Refining a nanobody against eukaryotic translation elongation factor 1 epsilon-1

Target sequence: MAAAAELKLLEKSLGLSKGNKYSAQGERQIPVLQINNGPSLTGLTTIATHLVKQANKEHLLGSTAEEKAMVQQWLEYRVTQVDRHSTKEDAHTLLKDLNSYLEDKVYLTGYNLTLADILLYYGLHRFIVDLTVQEKEKYLNVSRWFCHIQHYPGIRQHLSTVVFVKNRLYATSH

Starting nanobody: QVQLVESGGGLVQVGGSLRLSCVVSGSISDYYIMGWYRQAPGKRREMVADILRDDITFYAGSVKGRFTISRDNAKKTSYLQMNNVKPEDTGVYYCRLFPEGGYWGQGTQVTVSS

Predicted complex (target, then binder):
């Protein structure tokens, strides 16, 4: 998904009523937002953080110092690890590591949804949508996390729904 | 406006079984996830199990194969069947409603005795 399209998704997720115009910079198409009578903001995570503040949803950046640091760490991970890799083989390495991390967590920082969850959801959607049933079971913790995020109101929007197989324990209650 | 009431906790012997219930009152959306969490003394609250609208379930590795989450949508109730309990299952069990955000019940105590 192009960075400008993702930022427009984020605007809608945050409830911002007026859309921004984004330009792209360089060969990597890094998003740029020109603030009226103000600075130019460059980069997905910089602009996303600005949008969160503009929407008065600063709790999405973390509430405690520890949570804020974890959010920043995951935003950096999105840009340096997720966005850098484009092959399916690279995706499985990312998913394996993420799956281990999420073993005891609902969201990336623990109990609360943050901007990190939203941006990783958008960044990983292209990989998760193509997983087989067996791969979704292999990365069970990622699947659980992704399922939580896609059912959170206002986040998925027009993105395709990733289907997860029902638990076998309920297969007898047709 | 939304309230969560857990029940069914108590004392259970190692290897025994216990069934927890969580009743949701108030107005909830059609797209909700019910989860069970637990907190042992001196530890962080940890995820135990989730059940989504489509009855897709997820379990923490420590309880997989021993616990079963289920739901009765007509009664707005979630159940956690705990089988073959271990001493490490001791703690306060909370249900949580998603995506309604932030609501926890008061919890129900489970104590596993040897």
């Amino acid at each position: 998904m192009a960075a400008a399209a993702e930022l427009k998704l984020l605007e809608k997720s945050l409830g911002l009523s007026k859309g921004n115009k984004y330009s792209a910079q360089g060969e990597r198409q890094i998003p740029v937002l020109q603030i009226n009578n103000g600075p130019s903001l460059t980069g997905l995570t910089t602009i996303a953080t600005h949008l969160v503040k503009q929407a008065n949803k600063e709790h999405l950046l973390g509430s405690t110092a520890e949570e804020k640091a974890m959010v920043q760490q995951w935003l950096e991970y999105r840009v340096t690890q997720v966005d850098r890799h484009s092959t399916k083989e690279d995706a499985h390495t990312l998913l394996k590591d993420l799956n281990s991390y999420l073993e005891d967590k609902v969201y990336l920082t623990g109990y609360n949804l943050t901007l990190a969850d939203i941006l990783l959801y958008y960044g990983l959607h292209r990989f998760i949508v193509d997983l087989t049933v067996q791969e979704k079971e292999k990365y069970l913790n990622v699947s659980r996390w992704f399922c939580h995020i896609q059912h959170y109101p206002g986040i998925r929007q027009h993105l395709s729904t990733v289907v997860f197989v029902k638990n076998r324990l309920y297969a007898t209650s047709h | 406006q939304v309230q969560l009431v857990e029940s069914g906790g108590g004392l259970v012997q190692v290897g025994g079984s216990l069934r927890l219930s969580c009743v949701v009152s108030g107005s909830i959306s059609d797209y909700y996830i019910m989860g069970w969490y637990r907190q042992a003394p001196g530890k962080r609250r940890e995820m135990v199990a989730d059940i989504l609208r489509d009855d897709i379930t997820f379990y923490a590795g420590s309880v997989k194969g021993r616990f079963t989450i289920s739901r009765d949508n007509a009664k707005k109730t979630s159940y956690l069947q705990m089988n073959n309990v271990k001493p490490e299952d001791t703690g306060v069990y909370y249900c949580r409603l998603f995506p309604e955000g932030g609501y926890w019940g008061q919890g129900t105590q489970v104590t596993v005795s040897s």

The site includes the target's helical stretch from Leu140 to His151 and loops carrying Val106, Tyr111, Pro153 and Phe164. The nanobody meets it with all three CDR loops and with framework residues such as Tyr37, Arg45 and Trp104. All structures and outcomes here are computed, and none has been tested experimentally. Numbering runs sequentially along each chain, and every change is to the nanobody.

The first candidate, D54E with F98I, comes out behind the starting design in the prediction. Asp54 in CDR2 only grazes the target's Lys166, while Phe98 in CDR3 rests against its Val106, Tyr107 and His148. Isoleucine may cover that patch poorly, but no reliable pose emerges to check this.

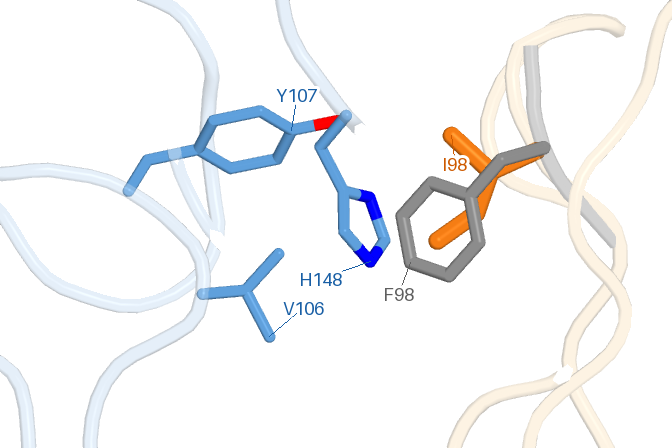
F98I laid onto the earlier design's pose near Val106, Tyr107 and His148, with the old side chain gray, the new one orange and the target blue. Throughout, dashed lines are the polar contacts of just the one model drawn; some don't hold up in repeat predictions, and the text doesn't count them.

L52Y with I56W is inferior by the score. These CDR2 positions originally touch the target's Cys147 and Phe164, respectively. Two larger rings at once might crowd the loop, though their placement is uncertain.

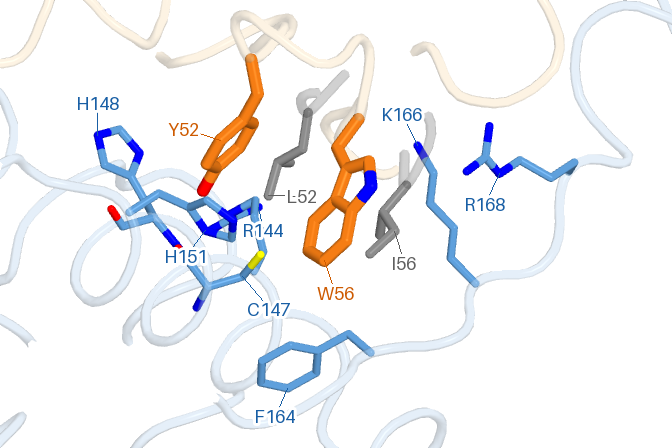
L52Y and I56W near the target's Cys147, His151 and Phe164.

D50I with L52V also falls behind. Isoleucine cannot make the hydrogen bond from Asp50 in CDR2 to the target's His148, and valine has less reach toward Cys147. Either could explain why the complex is no longer confidently modelled.

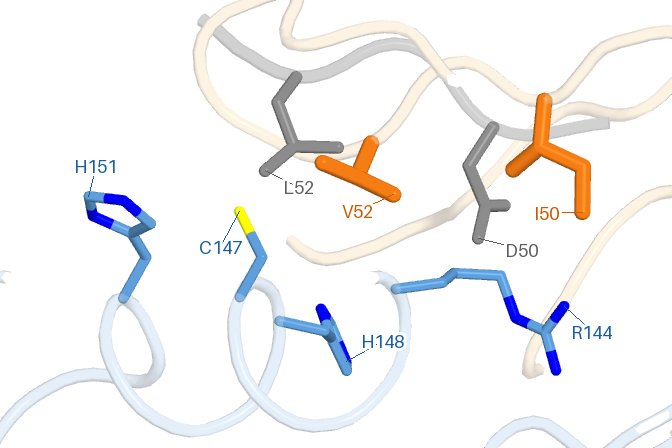
D50I and L52V beside the target's Cys147 and His148.

L52F with I56G comes out ahead in the prediction. Phe52 keeps leucine's contact with the target's Cys147 and extends to His151, whereas Gly56 gives up Phe164 and only brushes Lys166. The ring's wider coverage is a plausible cause, although the changes are not tested separately. Both carry forward into the best design so far.

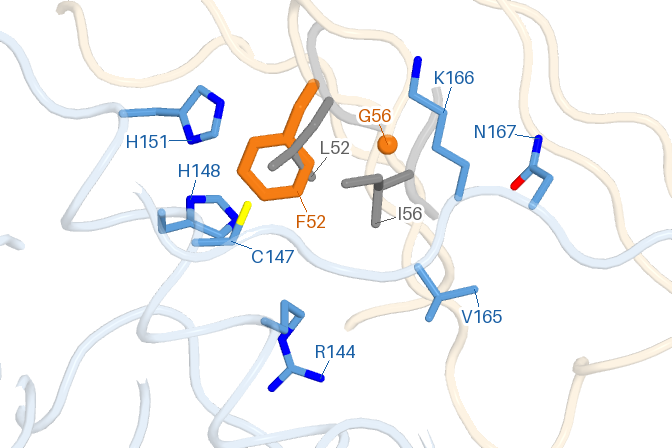
L52F and I56G with the target's Cys147, His151 and Lys166.

Y31H with T57Q scores about level with that design, and neither is kept. In CDR1, Tyr31 has no stable contact and histidine just skims the target's His151. In CDR2, glutamine grazes the target's Lys166 and Asn167 as threonine does, so the interface changes little.

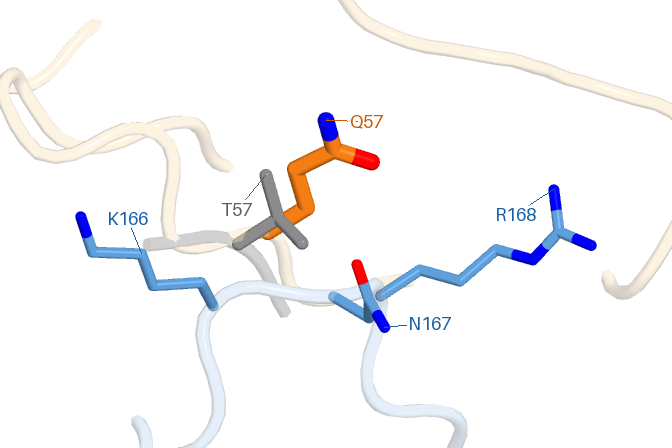
T57Q near the target's Lys166 and Asn167.

Y31L with F52T is far inferior by the score and yields no dependable pose. Since Tyr31 holds nothing steadily, the likelier cause is replacing the ring against the target's Cys147 and His151 with a small polar side chain.

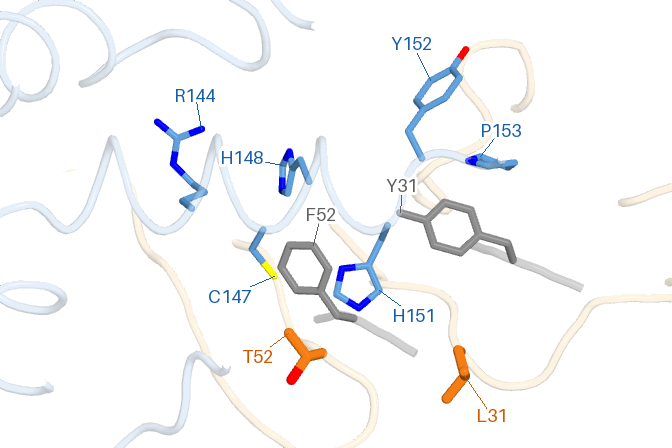
Y31L and F52T near the target's Cys147, His151 and Pro153.

F58Y with F98I comes out far behind, with the binding geometry unresolved. Phe58 in CDR2 lies against the target's Leu140, Ser143, Arg144 and Cys147, where an added hydroxyl may be hard to accommodate. Yet F98I has already appeared in a losing pair and could account for the drop.

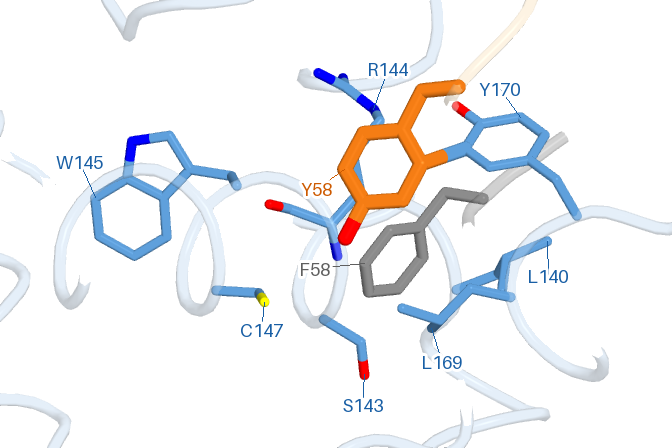
F58Y against the target's Leu140, Ser143, Arg144 and Cys147.

For F52V with F98Y, the prediction is again much poorer and the pose uncertain. Valine is probably too short to span the target's Cys147 and His151, and tyrosine brings a polar group to the patch around Val106. Their effects cannot be separated.

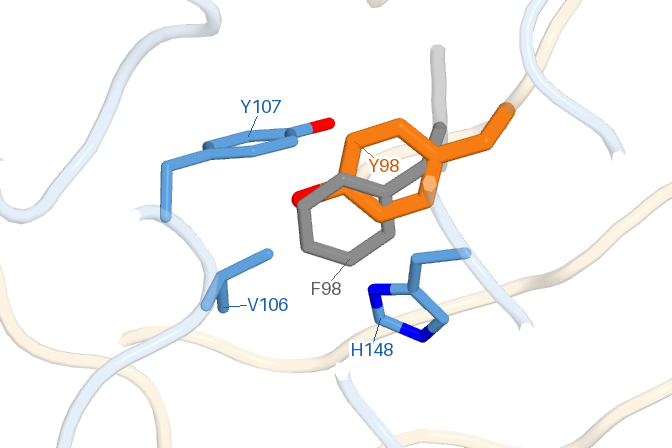
F98Y beside the target's Val106, Tyr107 and His148.

Y31R with I33Y is superior by the score. Arg31 rests against the target's Pro153, where tyrosine had no lasting contact. Also in CDR1, Tyr33 keeps isoleucine's packing against the target's His148, adds a hydrogen bond to it and reaches His151. A ring with a hydroxyl suits histidines, which are both aromatic and polar. These gains appear to outweigh a lost contact between the nanobody's Phe98 and the target's Tyr107, and both changes join the best design so far.

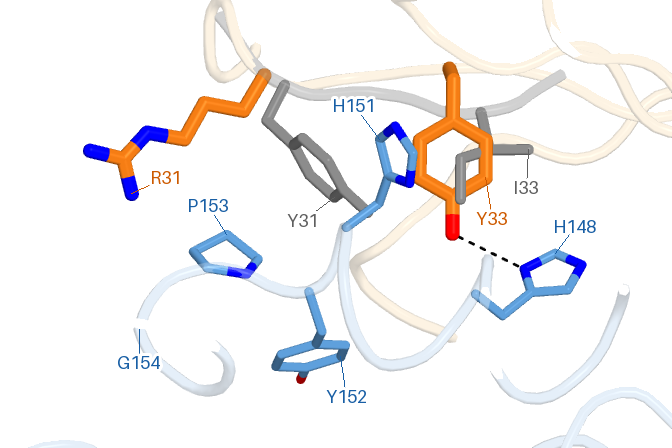
Y31R and I33Y with the target's His148, His151 and Pro153.

R31Y with G101D falls far behind in the prediction. It removes the arginine lying against the target's Pro153 and puts a charge in CDR3, where Gly101 has no steady contact. Lacking a trustworthy pose, the contacts cannot say which matters.

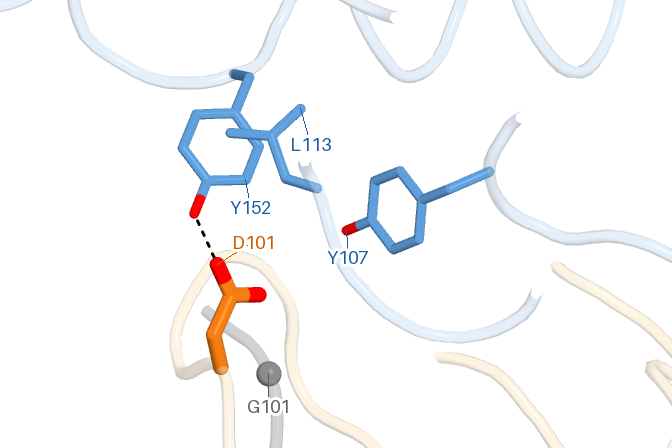
G101D near the target's Tyr107, Leu113 and Tyr152.

F52S with P99R is much inferior by the score, and no clear pose is found. Phe52 by now touches the target's His148 as well as Cys147 and His151, a surface too broad for serine. Arginine also replaces the compact CDR3 proline that sits against the target's Tyr152 and Pro153.

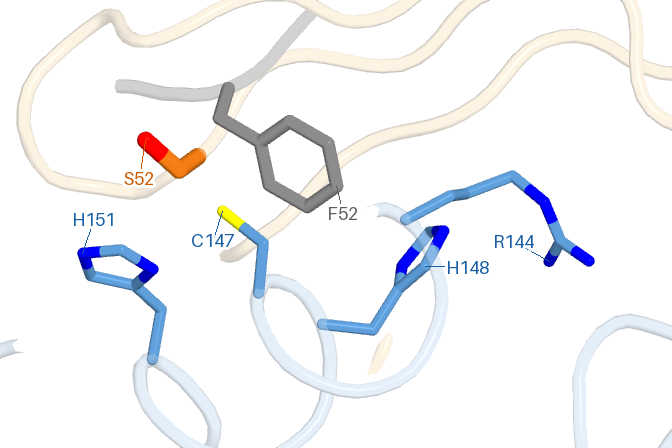
F52S facing the target's Cys147, His148 and His151.

G56I with P99D comes out far behind, also without a settled pose. Gly56 has no stable contact to lose, and isoleucine is the starting residue there. Suspicion falls more on losing Pro99, which may both stiffen CDR3 and provide a nonpolar fit to the target's Tyr152 and Pro153.

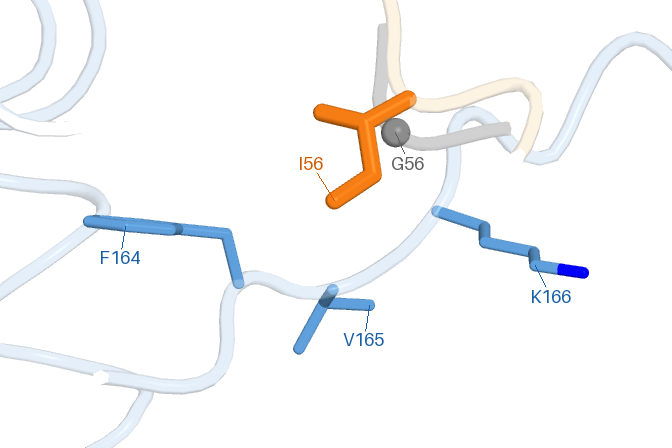
G56I near the target's Phe164 and Lys166.

With D50S and D55P, the score is far inferior and the nanobody cannot be placed confidently. Serine may be too short to preserve Asp50's hydrogen bond to the target's His148. Asp55 makes no steady contact, but proline there could distort CDR2.

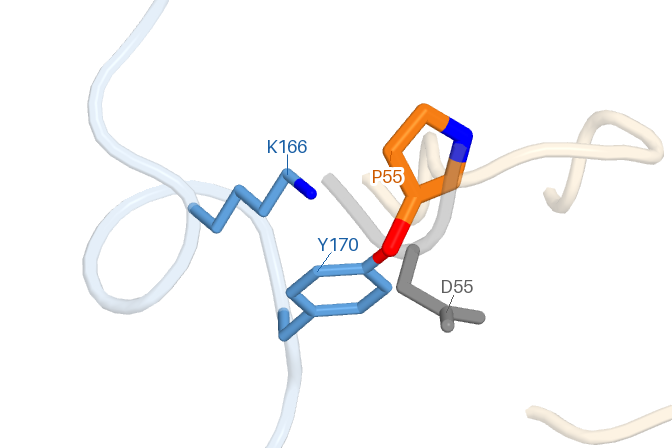
D55P near the target's Lys166 and Tyr170.

F58M with R96P lands far behind in the prediction, leaving no credible pose. Flexible methionine replaces a flat ring that here spans from the target's Leu140 and Arg144 to Phe164 and Lys166. At the base of CDR3, proline cannot supply Arg96's hydrogen bond to the backbone of the target's Tyr111.

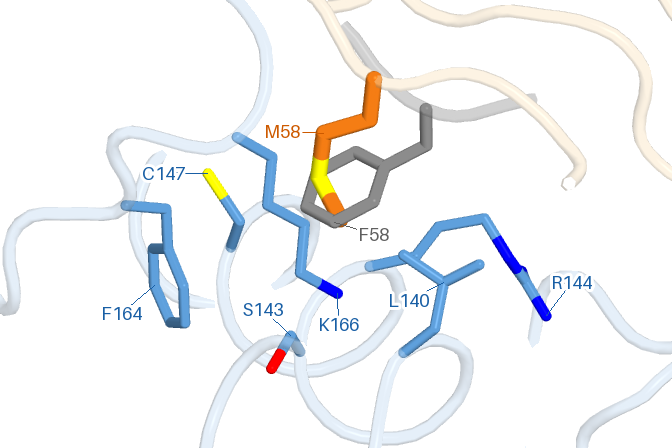
F58M among the target's Leu140, Arg144, Cys147 and Phe164.

G56I with G101D comes out ahead in the prediction, and both changes are kept. Neither glycine has a steady contact, but Ile56 packs against the target's Phe164 and Lys166, and Asp101 against its Asn112. The nanobody's Arg45 also regains packing with the target's Tyr111. Each change appeared earlier in a losing pair, which suggests that their partners then, P99D and R31Y, were the main liabilities.

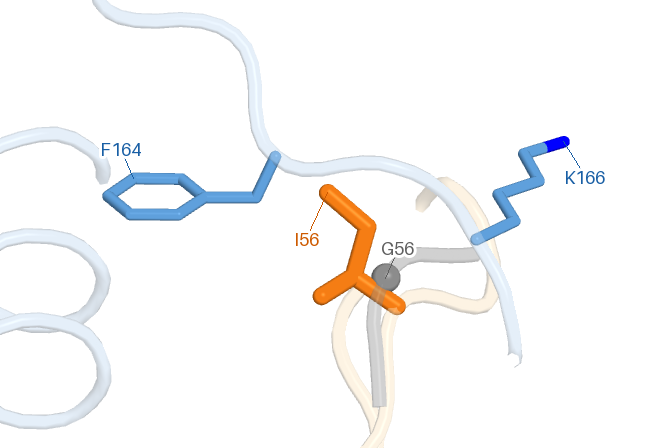
G56I with the target's Phe164 and Lys166.

Y33F with R96H is inferior by the score to this new best design so far. Phe33 still touches the target's His151 but loses both the hydrogen bond and the packing with His148. His96 drops arginine's bond to the target's Tyr111 backbone and finds no stable substitute. Either loss could explain the decline.

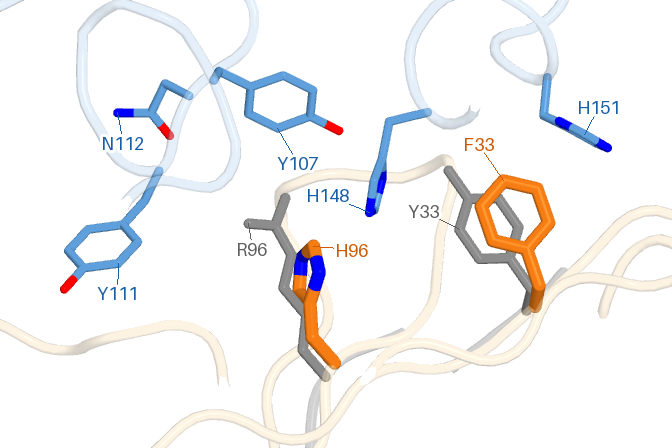
Y33F and R96H with the target's Tyr111, His148 and His151.

F52H with D54G comes out far behind, with no convincing pose. Histidine offers a smaller, more polar ring to the target's Cys147, His148 and His151. Asp54 now makes a backbone hydrogen bond to the target's Lys166, and glycine may loosen the turn that supports it.

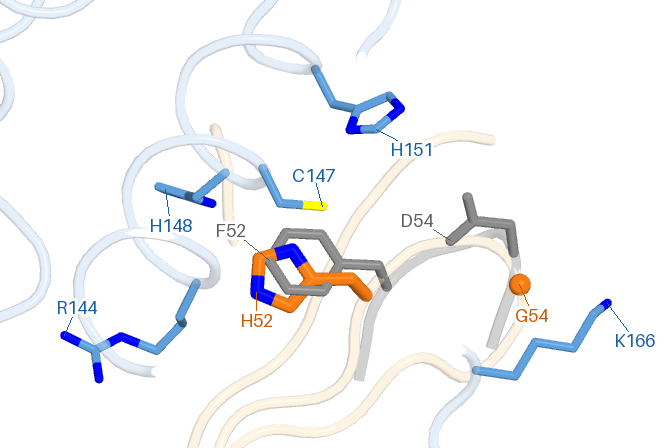
F52H and D54G near the target's Cys147, His148, His151 and Lys166.

The best design overall carries Y31R, I33Y, L52F and G101D, with position 56 back at isoleucine. It is far superior to the start by the score, though its modelled interface is only moderately confident.

Final nanobody: QVQLVESGGGLVQVGGSLRLSCVVSGSISDRYYMGWYRQAPGKRREMVADIFRDDITFYAGSVKGRFTISRDNAKKTSYLQMNNVKPEDTGVYYCRLFPEDGYWGQGTQVTVSS

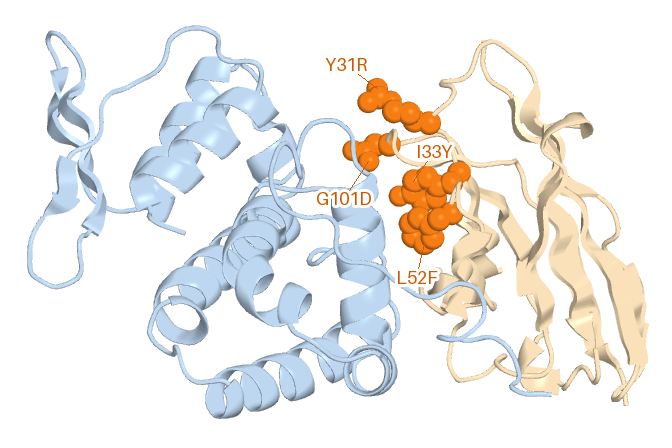
The final complex, with the target pale blue, the nanobody pale orange and side chains that differ from the start as orange spheres.

The predictions favor a binder that covers the target's helix with aromatic rings: Phe58 at Ser143, Arg144 and Cys147, Phe52 at Cys147, His148 and His151, and Phe98 between His148 and Val106. They also favor hydrogen bonds from Tyr33 and Asp50 to the target's His148, and from Arg96 to its Tyr111 backbone, with framework Arg45 and Trp104 against that same tyrosine. Around this core, the preferred design sets nonpolar Pro99 against the target's Tyr152 and Pro153, Ile56 against Phe164, and Asp101 beside Asn112. It keeps Arg31 too, although that residue has no steady contact in the final model.

The predictions disfavor small or polar residues at nanobody position 52, charges at 99, replacing Phe58 or Phe98, and removing the hydrogen-bonding groups at 33, 50 and 96. Because every change came with a partner, each of these preferences is an inference from pairs.